# An antibody Fv against a MerR family regulator

The starting design is an antibody Fv modelled against a MerR family DNA-binding transcriptional regulator from Lactobacillus, possibly just one domain of it.

Target sequence: MDEELIKTGDFAKMCAVTKKALYVYEAKGLLKPVVVKDNGYRYYRLEQVDQVATIRLLEKLGSSLQRLGTFSP

Starting design: VH: QVQLVQSGAEVKKPGASVKLSCKASGYTFTNFFMHWVRQAPGQSLEWLGWIYPKRGITQYSQKFQDRVTITRDTSARTSYMELSSLRSGDTAVYFCARRMKLPGNGAFAYWGKGTLVTVSS VL: DIQMTQSPDSLAVSLGERATINCKSSQSLYDEDDRKNSLAWYQQKPGQPPKVLIYWASTRASGVPDRFSASGSGTDFTLTISSLQAADVAVYYCHQYSILLDTFGQGTKVEIK

Predicted starting complex, target first:
Amino acid sequence: MDEELIKTGDFAKMCAVTKKALYVYEAKGLLKPVVVKDNGYRYYRLEQVDQVATIRLLEKLGSSLQRLGTFSP
Amino acid sequence: QVQLVQSGAEVKKPGASVKLSCKASGYTFTNFFMHWVRQAPGQSLEWLGWIYPKRGITQYSQKFQDRVTITRDTSARTSYMELSSLRSGDTAVYFCARRMKLPGNGAFAYWGKGTLVTVSS
Amino acid sequence: DIQMTQSPDSLAVSLGERATINCKSSQSLYDEDDRKNSLAWYQQKPGQPPKVLIYWASTRASGVPDRFSASGSGTDFTLTISSLQAADVAVYYCHQYSILLDTFGQGTKVEIK
């Protein structure tokens, strides 16, 4: 498909995350790049920023639930 | 082939707004960012912003963010750029442009012919 | 924003001689992910939109004559016209596109001496 994609570094900047975070999301099956080239370079669609925002929200919620759980005597 | 067809010249008074159009053909409109760039007489090129037509997401130049609005109509394969609170310094040729297809970002390979906006009292 | 500064502002060169235009960015344009510099050069003639000559700092666009060449990396870039022809009288712009925010140099006018 002929479409304009965003390389990993630019996408990370747009999402206010590190490139490492994007690799972790991919490894966990939370977010998949649209294209992975033979040389390992990854490319994303702009609308995938919504998926990153959702992941970050769920991470914050999960951490909050963990802190509440650790208060359980 | 990729073509960007822009609306005709406009003459405006200070304080008015102008809304320009750019109709795209020869490619899938929603798959590529559309950019707007202007050039005042005898001056350099000045980037105004982009729109991602699939979602309508925009990014604007800091200089223009308070006055520029870029929109699109996906069924018409058309982007619009509106500039408000016009002043004489906004007299310029306004271009729409699209990047070449490369892995990642690319240069602006496709340009409309430009629309002259003249702001005079 | 990344500032783009060209030099000189104007250049007069005899037919058949070499024209050299420099462009400097306030930040590196090199991206280690794709090993490319996000730098383009354009030619603009009066009444026309710009025409891309070079992208990735040194790659000639399709249909551009080989007398146009370019080099540089990081913050310093050069466009060379090896043998100036009458058709090359124009204004030349450098352009950075490294962060989805685009900026242009102020332009260099090339004339025949």

HC and LC mark the binder's heavy and light chains, and numbering runs sequentially along each chain. CDR-H1 lies along the target's acidic Asp2, Glu3 and Glu4, while CDR-H2 covers Met14 and Leu46 and pairs with Glu47 and Asp50. CDR-H3 reaches target Asp2, Glu4, Lys37 and Tyr43, and the aspartate-rich CDR-L1 faces Lys7, Lys19 and Tyr41. Every structure and change in binding described here is computed, not measured.

## CDR-H3, CDR-L1 and CDR-H1

The first variant, HC Pro103 to Asp, honestly looks like a wash in the prediction. In CDR-H3, the proline rests against target Lys37 and Tyr43. Aspartate keeps the tyrosine contact and forms a salt bridge with the lysine, which may only repay the cost of taking both charges out of water. The starting design stays.

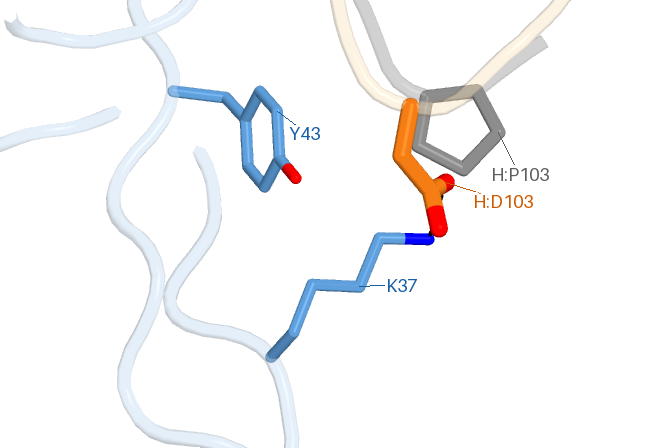
HC Pro103 to Asp beside target Lys37 and Tyr43, with the old side chain gray, the new one orange and target residues blue. In every panel, a dashed line is a polar contact in that particular model; the text follows the consensus of the predictions, so the two can differ.

Bottom line on LC Asp34 to Tyr with LC Arg35 to Lys: much poorer predicted binding. In CDR-L1, Asp34 pairs with target Lys7 and touches Tyr41, to which Arg35 donates a hydrogen bond. The variant cannot be placed reliably, so its contacts are unknown. Losing an acid beside Lys7 is one plausible cause, and neither substitution is kept.

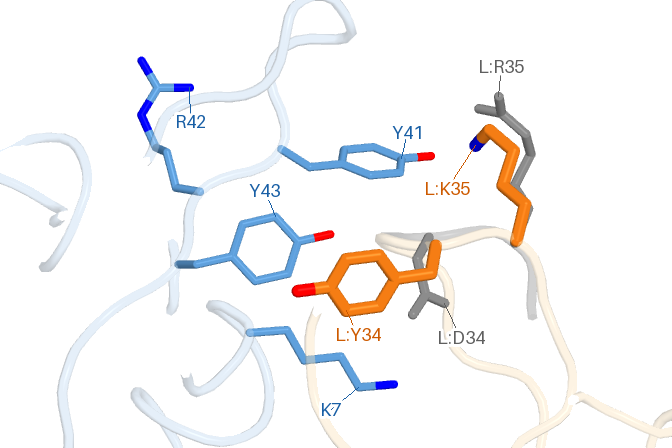
LC Asp34 to Tyr and Arg35 to Lys, overlaid on the earlier pose, with target Lys7, Tyr41, Arg42 and Tyr43.

The short version for HC Phe32 to Tyr with LC Ser98 to Tyr: binding is expected to be far worse. HC Phe32 lies across target Asp2, Glu3 and Glu4, whereas LC Ser98, in CDR-L3, has no consistent partner. Either larger side chain might crowd the interface, but no dependable pose emerges to show this. Both are dropped.

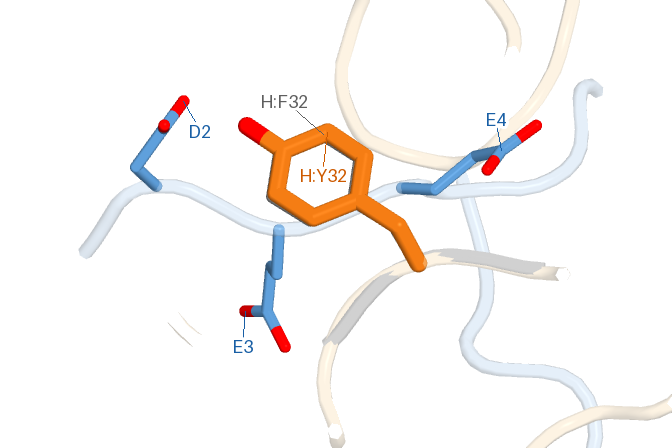
HC Phe32 to Tyr, overlaid on the earlier pose, with target Asp2, Glu3 and Glu4.

## CDR-L3 and the helix around target Lys13

LC Ser98 to Asp looks like an improvement in predicted binding. Where serine made no lasting contact, aspartate forms a salt bridge with target Lys13. That pairing apparently outweighs both the nearby negative charge of target Asp10 and the loss of HC Arg99's contacts with target Glu4. This variant becomes the best design so far.

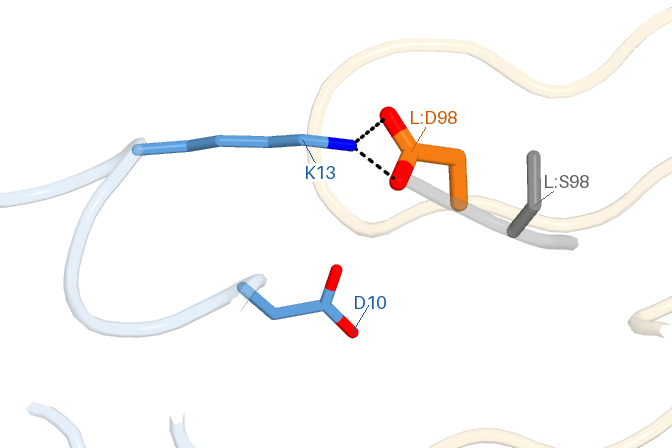
LC Ser98 to Asp beside target Asp10 and Lys13.

The verdict on LC Ile99 to Val is poorer computed binding. Isoleucine fits against target Ile6, Asp10 and Met14. Valine, one carbon smaller, only grazes Asp10 and Lys13, and neighbouring LC Leu100 loses its packing against Lys13. This partly hydrophobic patch seems to need the longer side chain, so isoleucine stays.

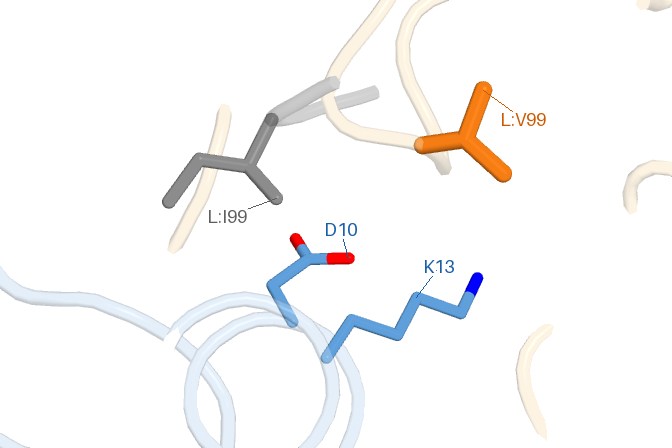
LC Ile99 to Val near target Asp10 and Lys13, with the old binder overlaid on the new pose.

## The target's N-terminal segment

In short, HC Asn31 to Ser with LC Ser38 to Asp is predicted to bind better. HC Ser31 gives up a hydrogen bond to the target's Asp2 backbone but keeps the Glu3 contact and the main-chain bond to Glu4. HC Thr28 now hydrogen-bonds to Asp2, and HC Arg99 again rests against Glu4. In CDR-L1, Asp38 turns a glancing contact with target Lys7 into a salt bridge. Either substitution could be responsible, and both join LC Asp98 in the best design so far.

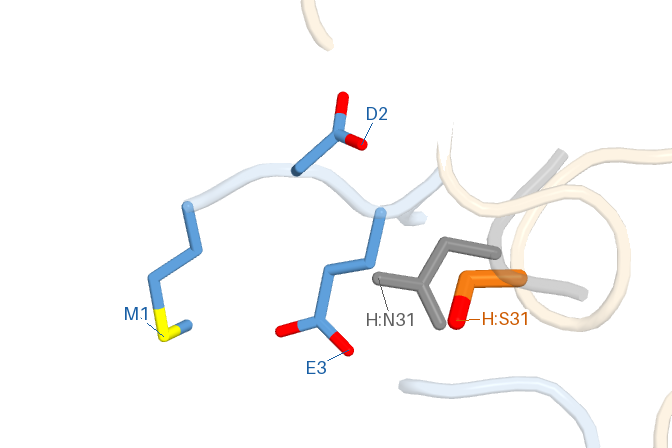
HC Asn31 to Ser beside target Met1, Asp2 and Glu3.

HC Arg99 to Ser with HC Pro103 to Asp looks like a long step backward in the model. The arginine forms a salt bridge with target Glu4 and the proline touches Tyr43, but the variant has no trustworthy pose. Asp103 alone was neutral in the starting design, which casts suspicion on removing the arginine without proving it responsible. Neither substitution is kept.

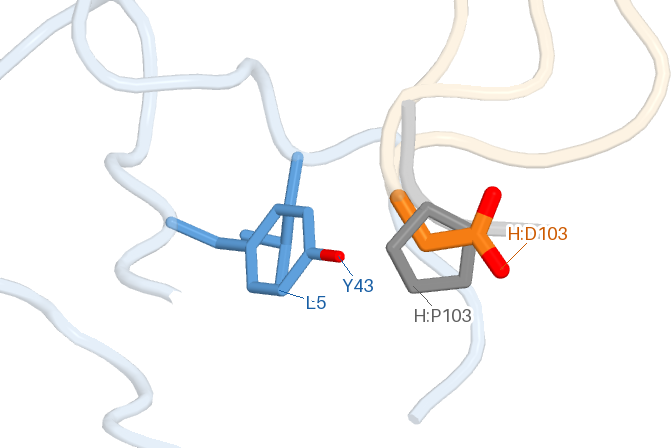
HC Pro103 to Asp, overlaid on the earlier pose, with target Leu5 and Tyr43.

Bottom line on HC Phe33 to His: much weaker predicted binding. Phenylalanine contacts target Glu4, Ile6 and Leu46. Histidine adds a hydrogen bond to Glu4 but loses Ile6, while HC Trp50 and Ile57 come away from Leu46. A smaller, polar ring probably supports this hydrophobic cluster poorly, despite the extra bond. Phenylalanine stays.

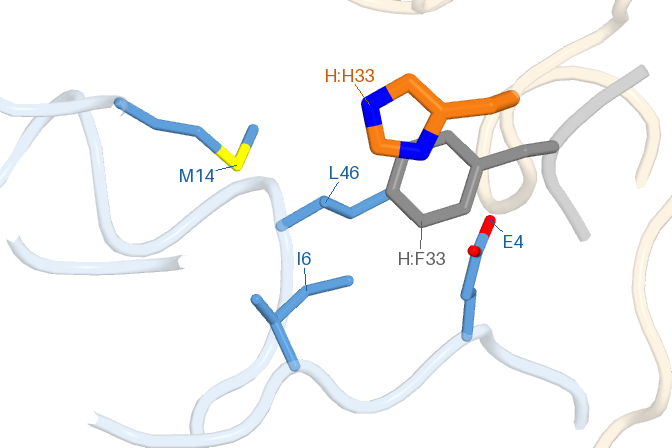
HC Phe33 to His among target Glu4, Ile6, Met14 and Leu46.

The short version for HC Ser31 to Ile: far worse binding is expected. Isoleucine preserves the contacts with target Glu3 and Glu4 and adds Met1, but HC Thr28 loses its bonds to Asp2 and HC Arg99 its packing against Glu4. A branched, nonpolar residue may sit badly along this acidic stretch, though the contacts do not fully explain so large a drop. Serine stays.

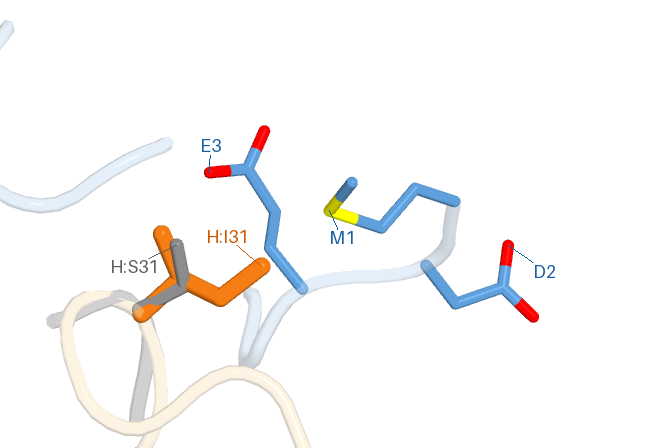
HC Ser31 to Ile beside target Met1, Asp2 and Glu3.

HC Ser31 back to Asn, together with LC Leu29 to Asp, comes out about even in the prediction. Asparagine recovers its bond to the target's Asp2 backbone as HC Thr28 lets go of Asp2. LC position 29, in CDR-L1, has no stable target contact either way. This hints that LC Asp38 supplied the earlier gain, although the added substitution clouds the comparison. The best design so far is unchanged.

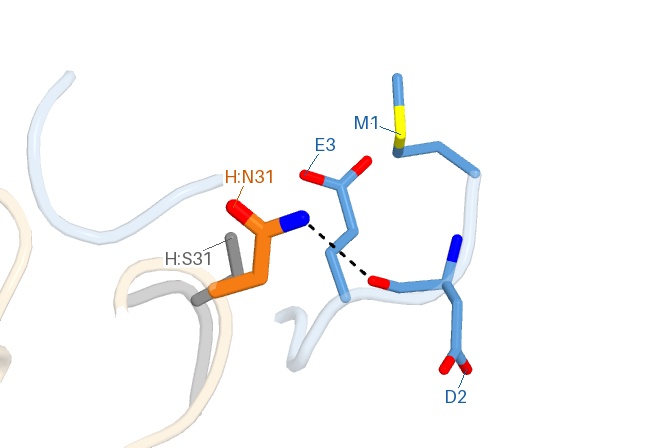
HC Ser31 to Asn beside target Met1, Asp2 and Glu3.

## Packing against the target's helices and strand

For HC Tyr27 to Arg with LC Leu100 to Ser, the result is much poorer modelled binding. In CDR-H1, Tyr27 brushes target Asp2, and arginine finds no lasting partner despite its complementary charge. In CDR-L3, leucine lies against target Lys13, while serine only skims Asp10 and Lys13. HC Thr28 also loses Asp2, and HC Trp50 loses Leu46. Either substitution may loosen the fit, and both are discarded.

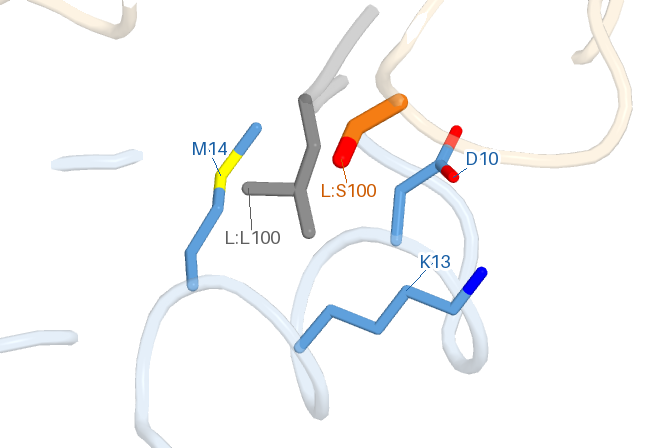
LC Leu100 to Ser near target Asp10, Lys13 and Met14.

Put briefly, HC Tyr52 to Ser with HC Gly104 to Phe is predicted to bind far worse. The CDR-H2 tyrosine covers target Leu46 and Glu47 and hydrogen-bonds to the latter, whereas serine hardly reaches Leu46. In CDR-H3, phenylalanine presses on target Leu5 and Tyr43, which glycine only grazed, yet HC Ser31 loses Glu3 and Glu4. Both the lost ring and the added bulk could contribute, and neither substitution is retained.

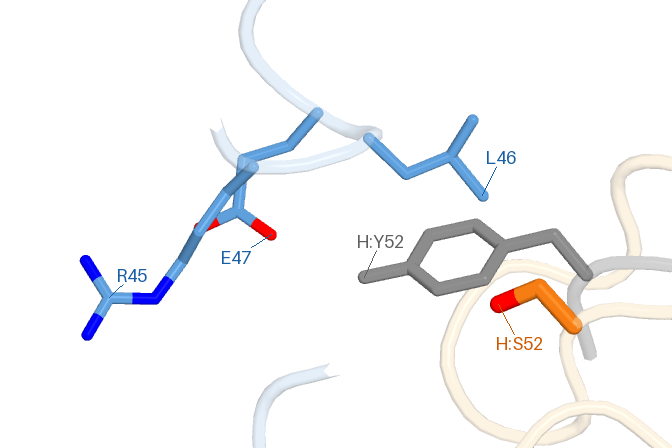
HC Tyr52 to Ser beside target Arg45, Leu46 and Glu47.

Honestly, LC Asp34 to Glu with LC Arg35 to Ile looks like a large setback for predicted binding. Glutamate keeps the charge but trades the salt bridge with target Lys7 for packing and a hydrogen bond with Tyr43. Isoleucine touches target Tyr41, as arginine does in the best design so far. The acid's length may therefore matter, though its effect is not isolated. The pair is dropped.

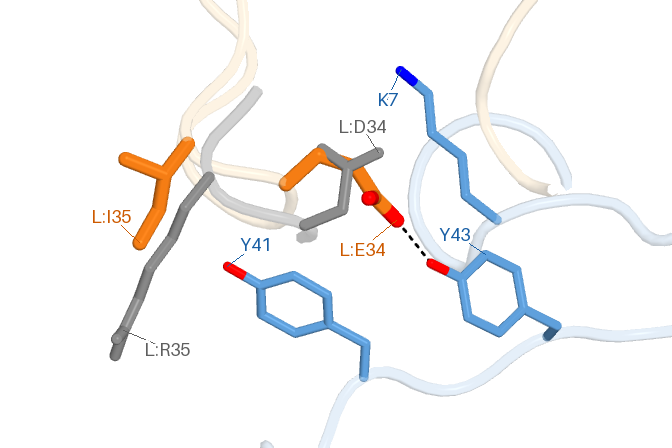
LC Asp34 to Glu and Arg35 to Ile with target Lys7, Tyr41 and Tyr43.

Bottom line on HC Trp50 to Ile with HC Gly104 to Ala: much weaker computed binding. Tryptophan spans target Met14 and Leu46, while isoleucine makes only faint contact with Met14. Alanine settles against target Tyr43, and HC Phe33 and Gln59 pick up Met14, but HC Tyr52 loses its bond to Glu47. The broad ring may be hard to replace, or CDR-H3 may need glycine's flexibility. Both original residues stay.

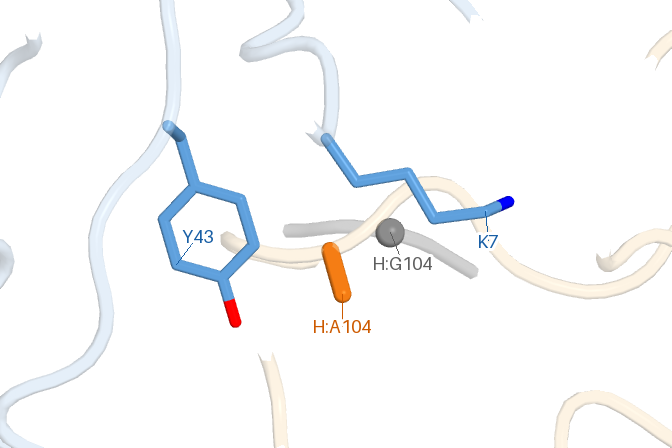
HC Gly104 to Ala near target Lys7 and Tyr43.

## CDR-H1, CDR-H2 and CDR-L1

The short version for HC Phe32 to Tyr with LC Asp33 to Phe: binding is expected to fall sharply. HC Phe32 lines the target's acidic N-terminus. LC Asp33 touches target Lys7, hydrogen-bonds to the Gly9 backbone and pairs with Lys19, polar roles that a phenyl ring cannot fill. No reliable pose results, as with the earlier variant carrying HC Tyr32, so both substitutions remain suspect and neither is kept.

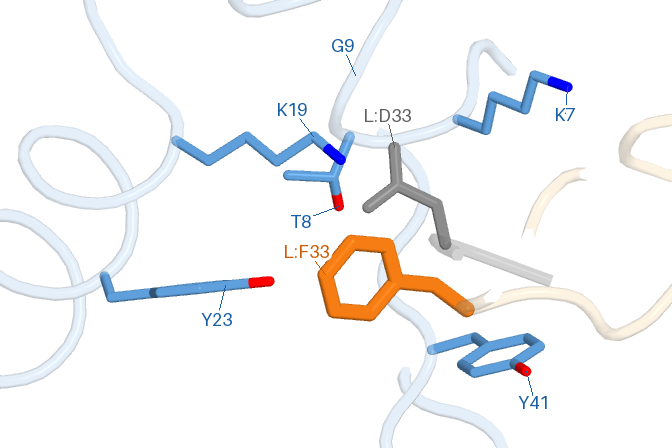
LC Asp33 to Phe with target Lys7, Thr8, Gly9, Lys19, Tyr23 and Tyr41.

HC Gln59 to Leu looks like a wash in the model. This CDR-H2 glutamine only brushes target Met14, and leucine makes no persistent contact. LC Ile99 loses its backbone hydrogen bond to target Asp10 at no evident cost. Added hydrophobicity probably achieves little without a surface to cover, and glutamine stays.

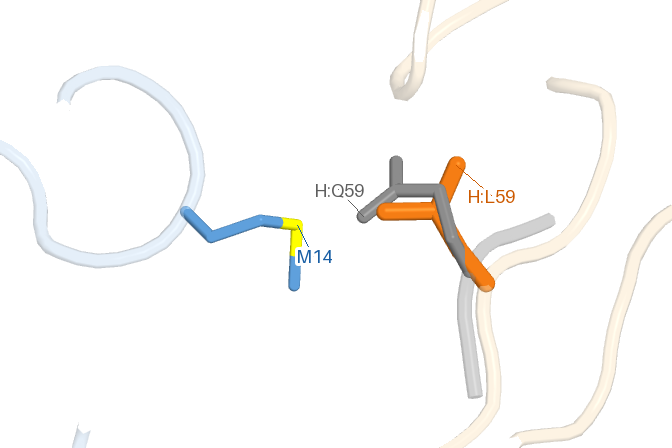
HC Gln59 to Leu near target Met14.

For LC Arg35 to Tyr, the short answer is little or no predicted change. Both side chains lie against target Tyr41, suggesting that this contact does not depend on a positive charge. The best design so far keeps its arginine.

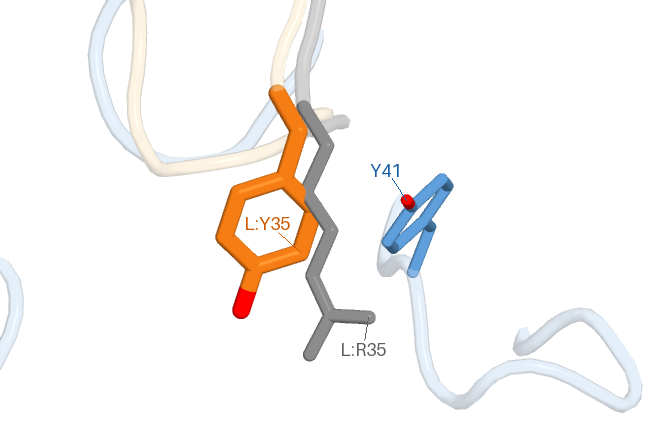
LC Arg35 to Tyr beside target Tyr41.

## The whole interface

The best design overall carries HC Asn31 to Ser, LC Ser38 to Asp and LC Ser98 to Asp. It is predicted to bind far better than the starting design, and its interface is modelled with confidence.

Final design: VH: QVQLVQSGAEVKKPGASVKLSCKASGYTFTSFFMHWVRQAPGQSLEWLGWIYPKRGITQYSQKFQDRVTITRDTSARTSYMELSSLRSGDTAVYFCARRMKLPGNGAFAYWGKGTLVTVSS VL: DIQMTQSPDSLAVSLGERATINCKSSQSLYDEDDRKNDLAWYQQKPGQPPKVLIYWASTRASGVPDRFSASGSGTDFTLTISSLQAADVAVYYCHQYDILLDTFGQGTKVEIK

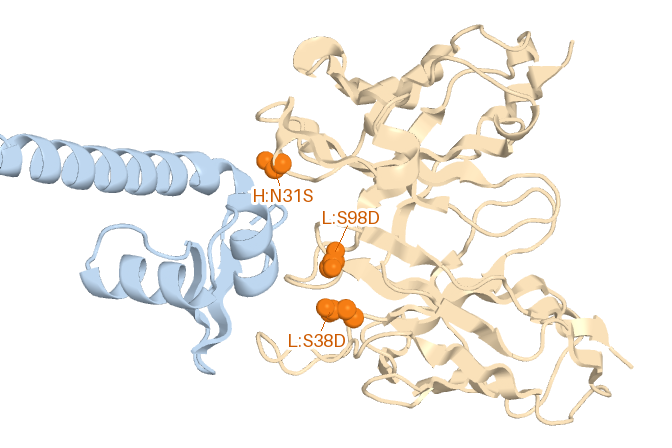
The whole final complex, with the target pale blue, the binder pale orange and side chains that differ from the start as orange spheres.

The predictions favor short acidic side chains facing the target's lysines: LC Asp31, Asp34 and Asp38 around Lys7, LC Asp33 at Lys19, and LC Asp98 at Lys13. In the other direction, HC Lys54, Arg55, Arg99 and Lys101 meet target Glu47, Asp50, Glu4 and Asp2, respectively. A new salt bridge is no guarantee of a gain, as HC Asp103 shows.

They also favor keeping the aromatic HC Phe33, Trp50 and Tyr52 around target Leu46, and the large aliphatic LC Ile99 and Leu100 against the helix bearing Lys13. Along the target's N-terminus, they favor HC Phe32 and a small polar residue at HC position 31, whose backbone pairs with Glu4. HC position 59 tolerates leucine and LC position 35 tolerates tyrosine, with no predicted benefit.

The substitutions to avoid, on the clearest computed evidence, are histidine at HC position 33, isoleucine at HC position 31 and valine at LC position 99. Paired substitutions also argue, less specifically, against replacing the CDR-L1 aspartates or HC Arg99, shrinking the CDR-H2 aromatics, adding a hydroxyl to HC Phe32, or enlarging HC Gly104.